Mutating a minibinder against Brugia malayi peroxiredoxin 1

The target is the thioredoxin domain of peroxiredoxin 1 from Brugia malayi.

Target sequence: LGPKNKAPDFSGTAVVNGDFKTISMKDYKGKWLILFFYPLDFTFVCPTEITAFSDRCAEFQKLNTELIACSCDSHFSHLAWIQTPRSEVGGLGDMKIPVLADFNKDIANAFGVLDHETGISYRGLFLIDPSGEIRHSLVNDLSVGRSVDEAFRTLKAFQF

Starting binder sequence: NKKKKKKKIKKAEKKLKKAIKRMAKKVEKARKDKESEKDYEKMLVKELIELFRELQKLYRAAKKAGDMRIFRKYKKEYIKAMNEADEVALEIDR

Predicted structure:
Amino acid sequence: LGPKNKAPDFSGTAVVNGDFKTISMKDYKGKWLILFFYPLDFTFVCPTEITAFSDRCAEFQKLNTELIACSCDSHFSHLAWIQTPRSEVGGLGDMKIPVLADFNKDIANAFGVLDHETGISYRGLFLIDPSGEIRHSLVNDLSVGRSVDEAFRTLKAFQF
Amino acid sequence: NKKKKKKKIKKAEKKLKKAIKRMAKKVEKARKDKESEKDYEKMLVKELIELFRELQKLYRAAKKAGDMRIFRKYKKEYIKAMNEADEVALEIDR
Repeated sequence: LGPKNKAPDFSGTAVVNGDFKTISMKDYKGKWLILFFYPLDFTFVCPTEITAFSDRCAEFQKLNTELIACSCDSHFSHLAWIQTPRSEVGGLGDMKIPVLADFNKDIANAFGVLDHETGISYRGLFLIDPSGEIRHSLVNDLSVGRSVDEAFRTLKAFQF
Repeated sequence: NKKKKKKKIKKAEKKLKKAIKRMAKKVEKARKDKESEKDYEKMLVKELIELFRELQKLYRAAKKAGDMRIFRKYKKEYIKAMNEADEVALEIDR
């Protein structure tokens, strides 16, 4: 699933500010959205990518852009991971962006990032414009980092 | 030495297996007792954090030994246990 395609609709439970909240695509109409997928909660490969997007979310918000992190783990797993301090090996800590649960795997499947053998999502990032169209997509099956700087530059390029 | 590192992995593996079984028992008890959604959520989050602590120990042992295969296996077992617990959450909500 790539550029110039209408983004799949979605709805799911996310952890937002430490609480469970239903979020959906319609909540982001009129805004740019970066939806990115990561394979697993409690990864012992450093969650620097995820925390960096969260830490710098205000920069995106200045450009009318919201961020969502998503995996096929449950919202219970997300909350437990968030409650595990960043200072601990494998911890995540507080998140300033929603962490969406795709436990039934429908969202990852619709975006074409579900590994059907494992039930785990690939690393993917989708830039979705205010009308709901995918303008940019990136899918990696390796631990090649997704740069916040690259996402920010790409966003500005499509907004210009 | 390799023998000492392998023994530490086996010890961490055994503790993790016990923790997974303990969580599974608590999940099944909650289902049978028809615990409230709030009480189940609180118990489940606590058990996942505790289980994660055992997974951290296995990770460290596997990393020191230079062999991550057992860790990857039990990370899968952790995910399976979590999925089963979430299925029960759906039952309790109904």

All structures and outcomes here are computed by a prediction model rather than measured, and real binding may differ.

Q: How does the starting binder respond to L44→Q and R53→N, both in helix 2?

A: It becomes far less likely to bind, by the model, so neither mutation is kept. L44 lay against target F76, and R53 formed a salt bridge with target E88. The candidate cannot be placed reliably. Losing a hydrophobic contact, a charge pair or both may be responsible.

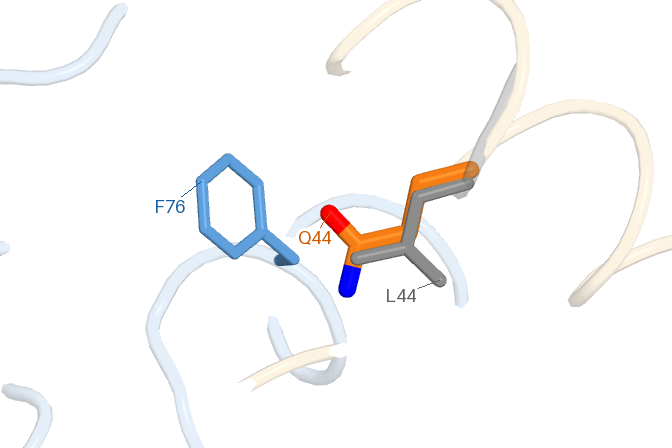
Binder L44→Q beside target F76, with the old side chain gray, the new one orange and the target blue. The close-ups each come from a single predicted structure, whose polar contacts are dashed; some don't hold up in repeat predictions, and the text doesn't count them.

Q: What comes of Y59→L in helix 2 and L90→V in helix 3?

A: The model rates this candidate far more likely to bind, and it becomes the best design so far. Y59 touched target F44 and V89, whereas L59 meets target T43. Position 90 has no lasting contact before or after. The binder shifts, gaining hydrogen bonds from its Q56 and K75 to the backbones of target F42 and T118, while its E41 and F52 lose some packing. The new seating may explain the gain, but neither mutation can be credited alone.

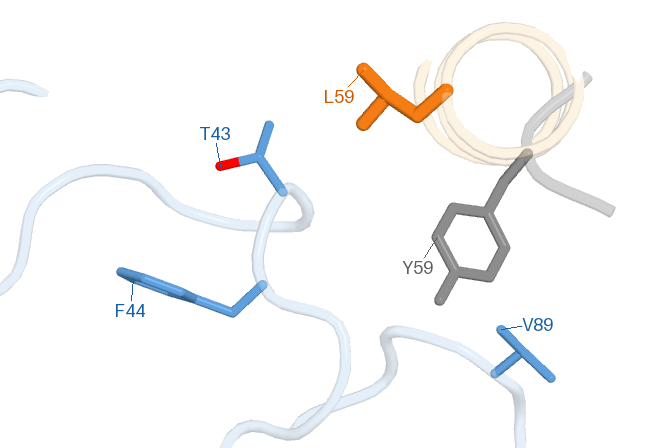
Binder Y59→L with target T43, F44 and V89.

Q: What if L59→Y restores the tyrosine, alongside Y78→F and M82→K in helix 3?

A: Binding is more likely, by the model, and all three carry forward. The binder shifts again, giving up those two backbone hydrogen bonds, and Y59 returns to target F44 and V89. Y78 only grazed target S77, but F78 rests on target F42. M82 lay against target F76 and F103, whereas K82 touches target F42, hydrogen-bonds to S77 and forms a salt bridge with D73. Lysine plausibly suits this mixed patch because its charged tip sits on a hydrocarbon stem.

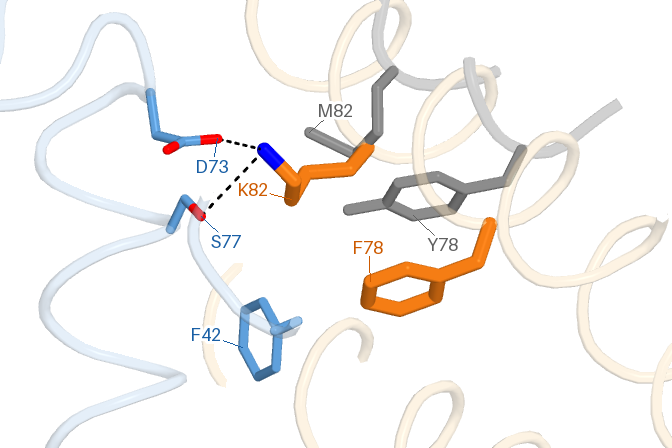
Binder M82→K and Y78→F near target F42, D73 and S77, with the old binder overlaid on the new pose.

Q: How does F52→I in helix 2 fare with F71→L and K82→R in helix 3?

A: The candidate is far less likely to bind, by the model, and is dropped. F52 spanned target F42, F44, T84 and G90, of which I52 reaches only F42. L71 loses the contact F71 had with target F44. R82 still bonds with target D73 and S77, so the missing aromatic rings are the likelier cause, though no mutation is isolated.

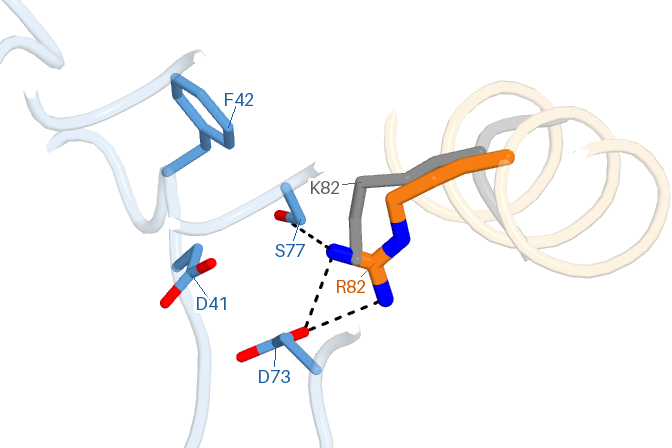
Binder K82→R with target D41, F42, D73 and S77.

Q: What follows from F52→R in helix 2 plus D86→F, E87→F and V90→A in helix 3?

A: The model finds binding far less likely and gives no dependable pose. Arginine brings a charge to where F52 nestled against target F42 and F44, and phenylalanine cannot make D86's hydrogen bond to target S74. All three original helix 3 residues also touched target F103. Any of these changes could contribute.

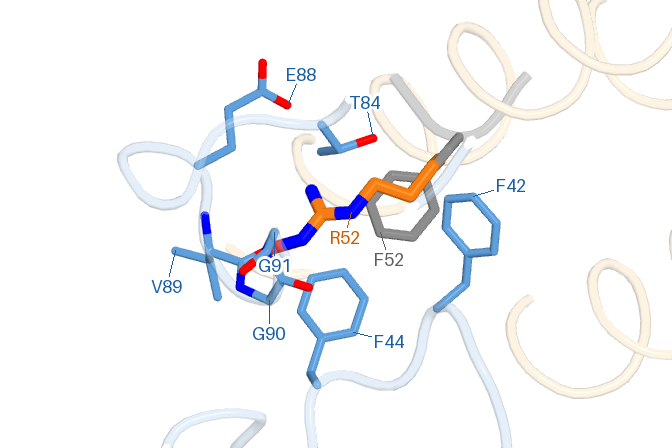
Binder F52→R among target F42, F44, T84 and E88 to G91.

Q: Does L44→A alone, in helix 2, change anything?

A: The candidate is about as likely to bind, by the model, and L44 stays. Alanine still reaches target F76. Binder L48 picks up target F42 and S77, while binder K82 loses its hydrogen bond to S77. Leucine's bulk seems dispensable here.

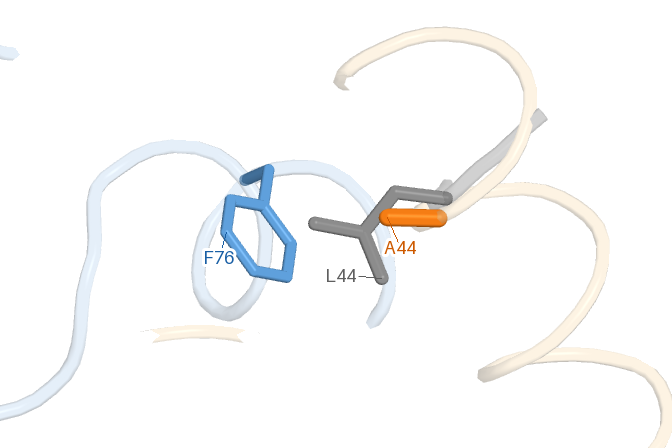
Binder L44→A next to target F76.

Q: What about L48→W, one turn along the same helix?

A: By the model, it is far less likely to bind. Both leucine and tryptophan touch target A80, so the contacts do not explain the drop. The large, rigid ring may be hard to accommodate against the target's helix.

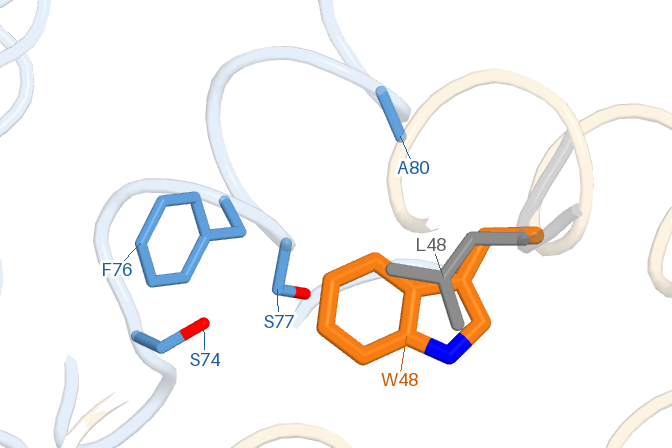
Binder L48→W with target S74, F76, S77 and A80.

Q: What does F78→L do in helix 3?

A: It makes binding less likely, by the model. F78 leaned on target F42, while leucine finds no stable partner. Binder K82 also loses its contact with target F42 and its hydrogen bond to S77. The ring may both cover F42 and help position the lysine.

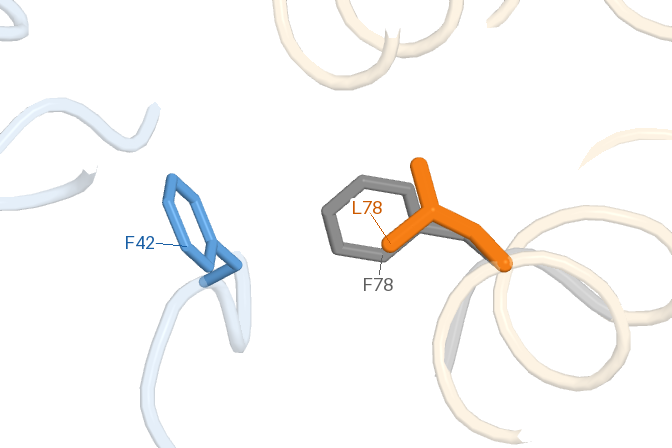
Binder F78→L beside target F42.

Q: How do V45→G in helix 2 and E87→V in helix 3 turn out?

A: This candidate is far less likely to bind, in the model's estimate. V45 covered target F76, L79 and A80, but glycine merely brushes A80. Position 87 touches target F103 either way. Glycine is the stronger suspect, since it removes packing and tends to destabilize helices, though the mutations are not tested apart.

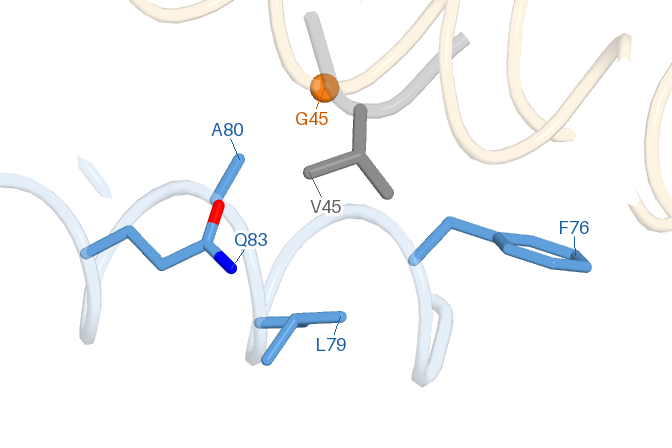
Binder V45→G facing target F76, L79, A80 and Q83.

Q: What happens when F52→Y adds a hydroxyl in helix 2?

A: The model judges the candidate less likely to bind. Tyrosine keeps target F42, F44 and T84, and trades packing on target G90 for hydrogen bonds to the V89 and G90 backbone. These bonds may not repay the cost of stripping water from the hydroxyl and fitting it into a snug site.

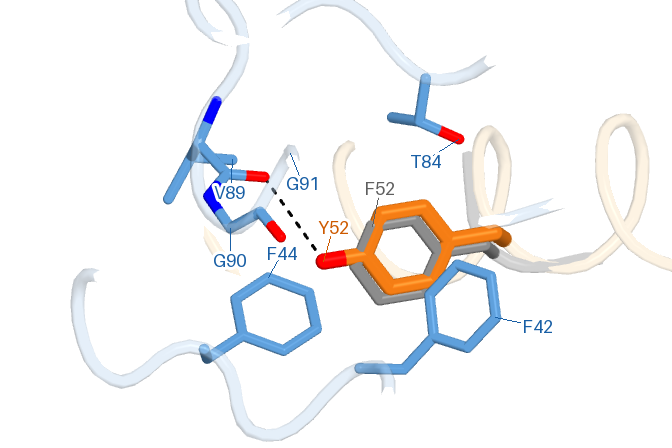
Binder F52→Y among target F42, F44, T84 and V89 to G91.

Q: What is the effect of I79→Y in helix 3?

A: The candidate is more likely to bind, by the model, and becomes the best design so far. Isoleucine hardly reached target L40. Tyrosine rests against it and hydrogen-bonds to the backbone of target D41 and F42. Its longer reach and polar tip appear to suit this loop.

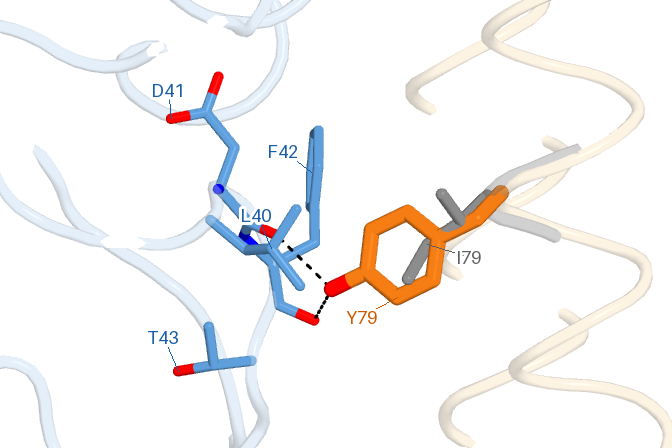
Binder I79→Y with target L40, D41, F42 and T43.

Q: How does L48→V in helix 2 combine with F78→M and Y79→W in helix 3?

A: Binding becomes less likely, by the model. V48 keeps target A80 and adds F42, and M78 still meets target F42, although binder K82 loses it. W79 retains target L40 but lacks tyrosine's backbone hydrogen bonds. That loss is a plausible cause, though all three mutations could matter.

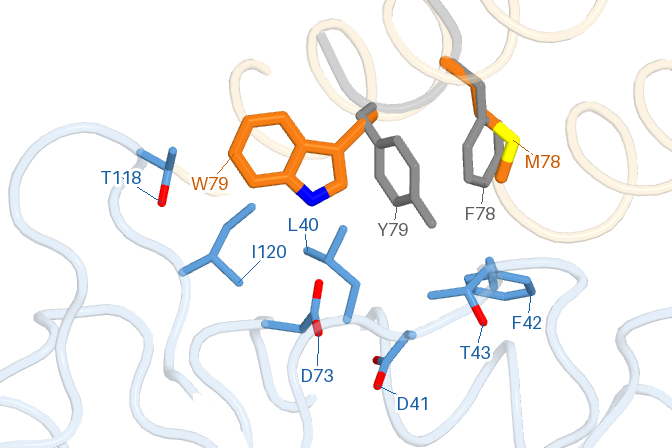
Binder Y79→W and F78→M near target L40 to T43, D73, T118 and I120.

Q: What results from L44→I, F52→M and R60→I in helix 2, with N83→K in helix 3?

A: The model considers this candidate far less likely to bind and cannot settle on its placement. R60 and N83 only skimmed target V89 and F103, respectively, and L44 touched target F76. F52 was the most engaged of the four, so replacing its flat ring with flexible methionine is a reasonable but unproven explanation.

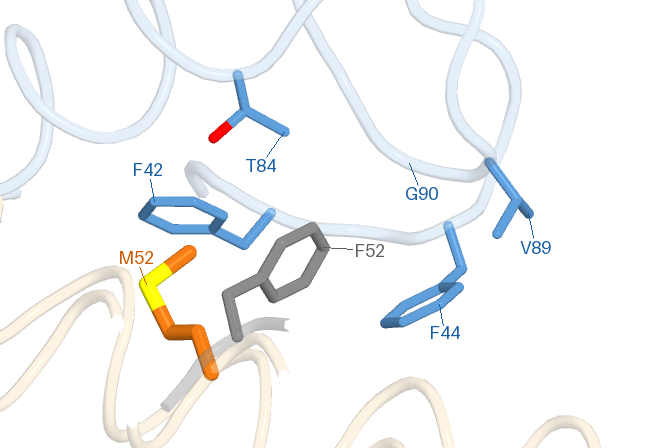
Binder F52→M, overlaid on the earlier pose, with target F42, F44, T84, V89 and G90.

Q: Where does I49→K in helix 2 lead, together with A81→Q, D86→E and D93→E in helix 3?

A: The candidate is more likely to bind, by the model, and all four mutations are kept. K49 preserves packing on target A80 and Q83 and adds a hydrogen bond to Q83. E86 keeps aspartate's contacts with target S74 and F103 and adds a bond to the S74 backbone, although it nears the like charge of target D73. Positions 81 and 93 make no consistent contact. The new hydrogen bonds may outweigh that repulsion and two losses elsewhere: binder R53's salt bridge with target E88 and binder K82's packing on target S77.

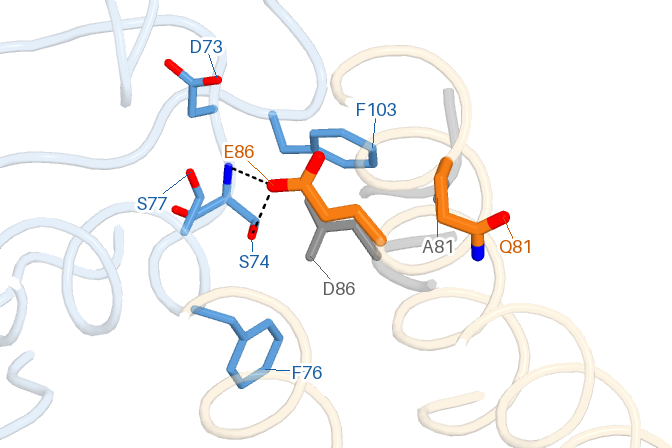
Binder D86→E and A81→Q with target D73, S74, F76, S77 and F103.

Q: What do E41→R and L48→H in helix 2 do alongside E86→P in helix 3?

A: They leave the candidate far less likely to bind, by the model, with no trustworthy pose. E41 touched target F76, L48 met target A80, and E86 bonded to target S74. Proline cannot make those bonds and may kink the helix, while histidine adds polarity at a hydrophobic contact. Their shares, and arginine's, cannot be separated.

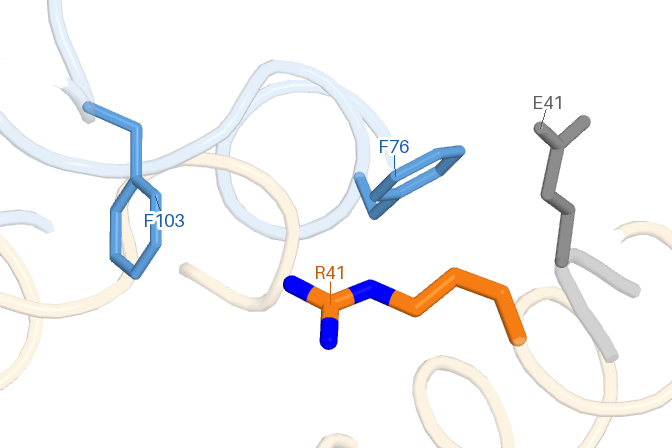
Binder E41→R, overlaid on the earlier pose, with target F76 and F103.

Q: How does L44→F in helix 2 compare with the best design so far?

A: The modelled likelihood of binding is essentially unchanged, so it is not adopted. Phenylalanine sits on target F76 as leucine did. Binder E41 gains target F20, and binder L48 gains target F42 and S77, without evident benefit. As with alanine, size seems to matter little here.

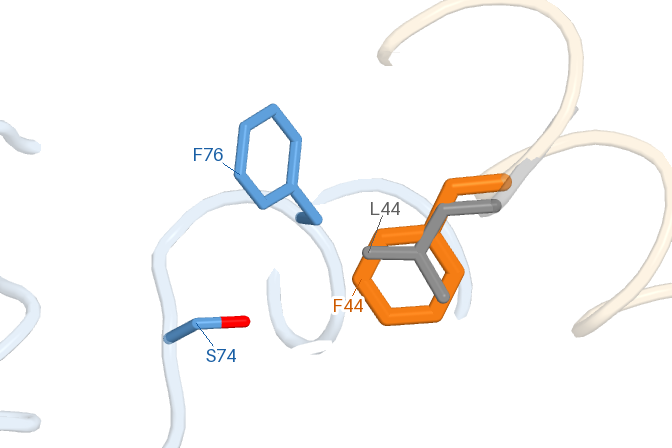
Binder L44→F beside target S74 and F76.

Q: What does K82→F bring in helix 3?

A: Binding is far less likely, by the model. Phenylalanine keeps the contact with target F42 but forfeits the salt bridge to D73 and the hydrogen bond to S77. Binder E86 also loses its bond to the target S74 backbone, and binder V90 leaves target F103. A new bond from binder K75 to the target T43 backbone evidently does not compensate. The site appears to need lysine's polar interactions as well as packing.

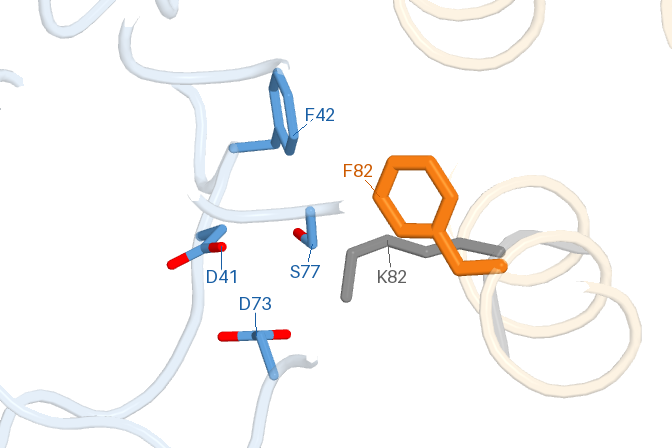
Binder K82→F with target D41, F42, D73 and S77.

Q: What if L44→F is paired with L48→M in helix 2?

A: The model finds the candidate about equally likely to bind, and neither mutation is kept. F44 touches target S77 as well as F76, and position 48 switches from target A80 to F42. Binder E41 gains packing and binder E93 bonds to target H75, but binder V45 loses target F76, and binder K49 loses target A80 and its bond to Q83. The gains and losses seem to cancel.

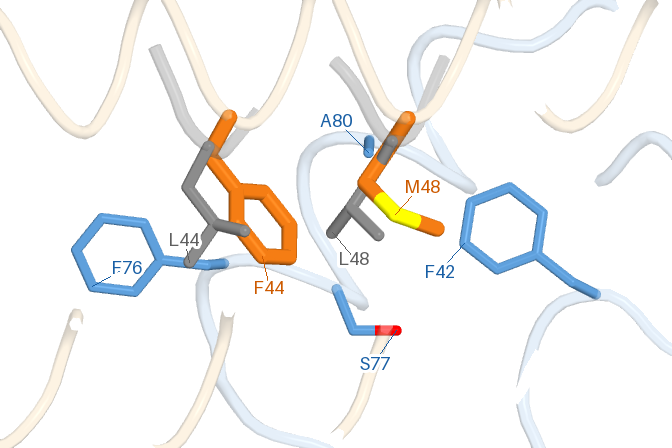
Binder L44→F and L48→M with target F42, F76, S77 and A80.

The best design overall carries I49→K, Y78→F, I79→Y, A81→Q, M82→K, D86→E, L90→V and D93→E. By the model, it is far more likely to bind than the start, and its interface is confidently predicted.

Final binder sequence: NKKKKKKKIKKAEKKLKKAIKRMAKKVEKARKDKESEKDYEKMLVKELKELFRELQKLYRAAKKAGDMRIFRKYKKEFYKQKNEAEEVAVEIER

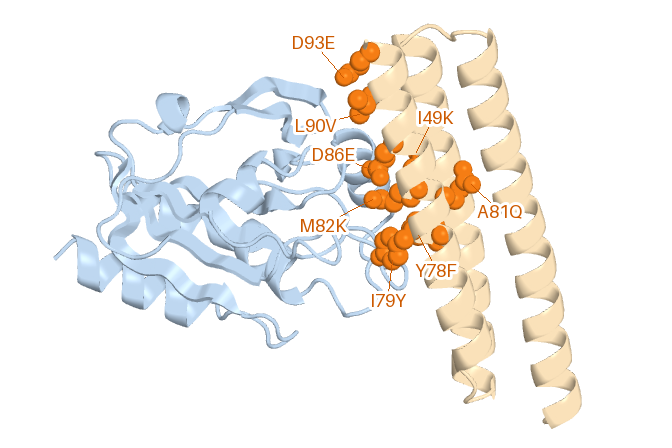
The final complex, with the target pale blue, the binder pale orange and side chains that differ from the start as orange spheres.

The predictions favor a binder that covers target F42 and F44 with aromatic rings. Phenylalanine is preferred at binder positions 52 and 78, with L55, Q56, Y59 and F71 also lying against target F44. On the target helix bearing F76 and A80, they favor modest hydrophobic side chains such as binder V45 and L48, while position 44 accepts alanine, leucine or phenylalanine.

Around this core, they favor well-placed polar groups: lysine at binder position 82 for target D73 and S77, and tyrosine at 79 for the backbone of target D41 and F42. Binder K49 and E86 add hydrogen bonds to target Q83 and S74, though their benefit is seen only within a group of mutations.

The predictions argue against tryptophan at binder position 48, a hydroxyl on the ring at 52, leucine at 78 and phenylalanine at 82. With less certainty, because other mutations accompany them, they also disfavor nonaromatic residues at 52 and glycine or proline within the contacting helices.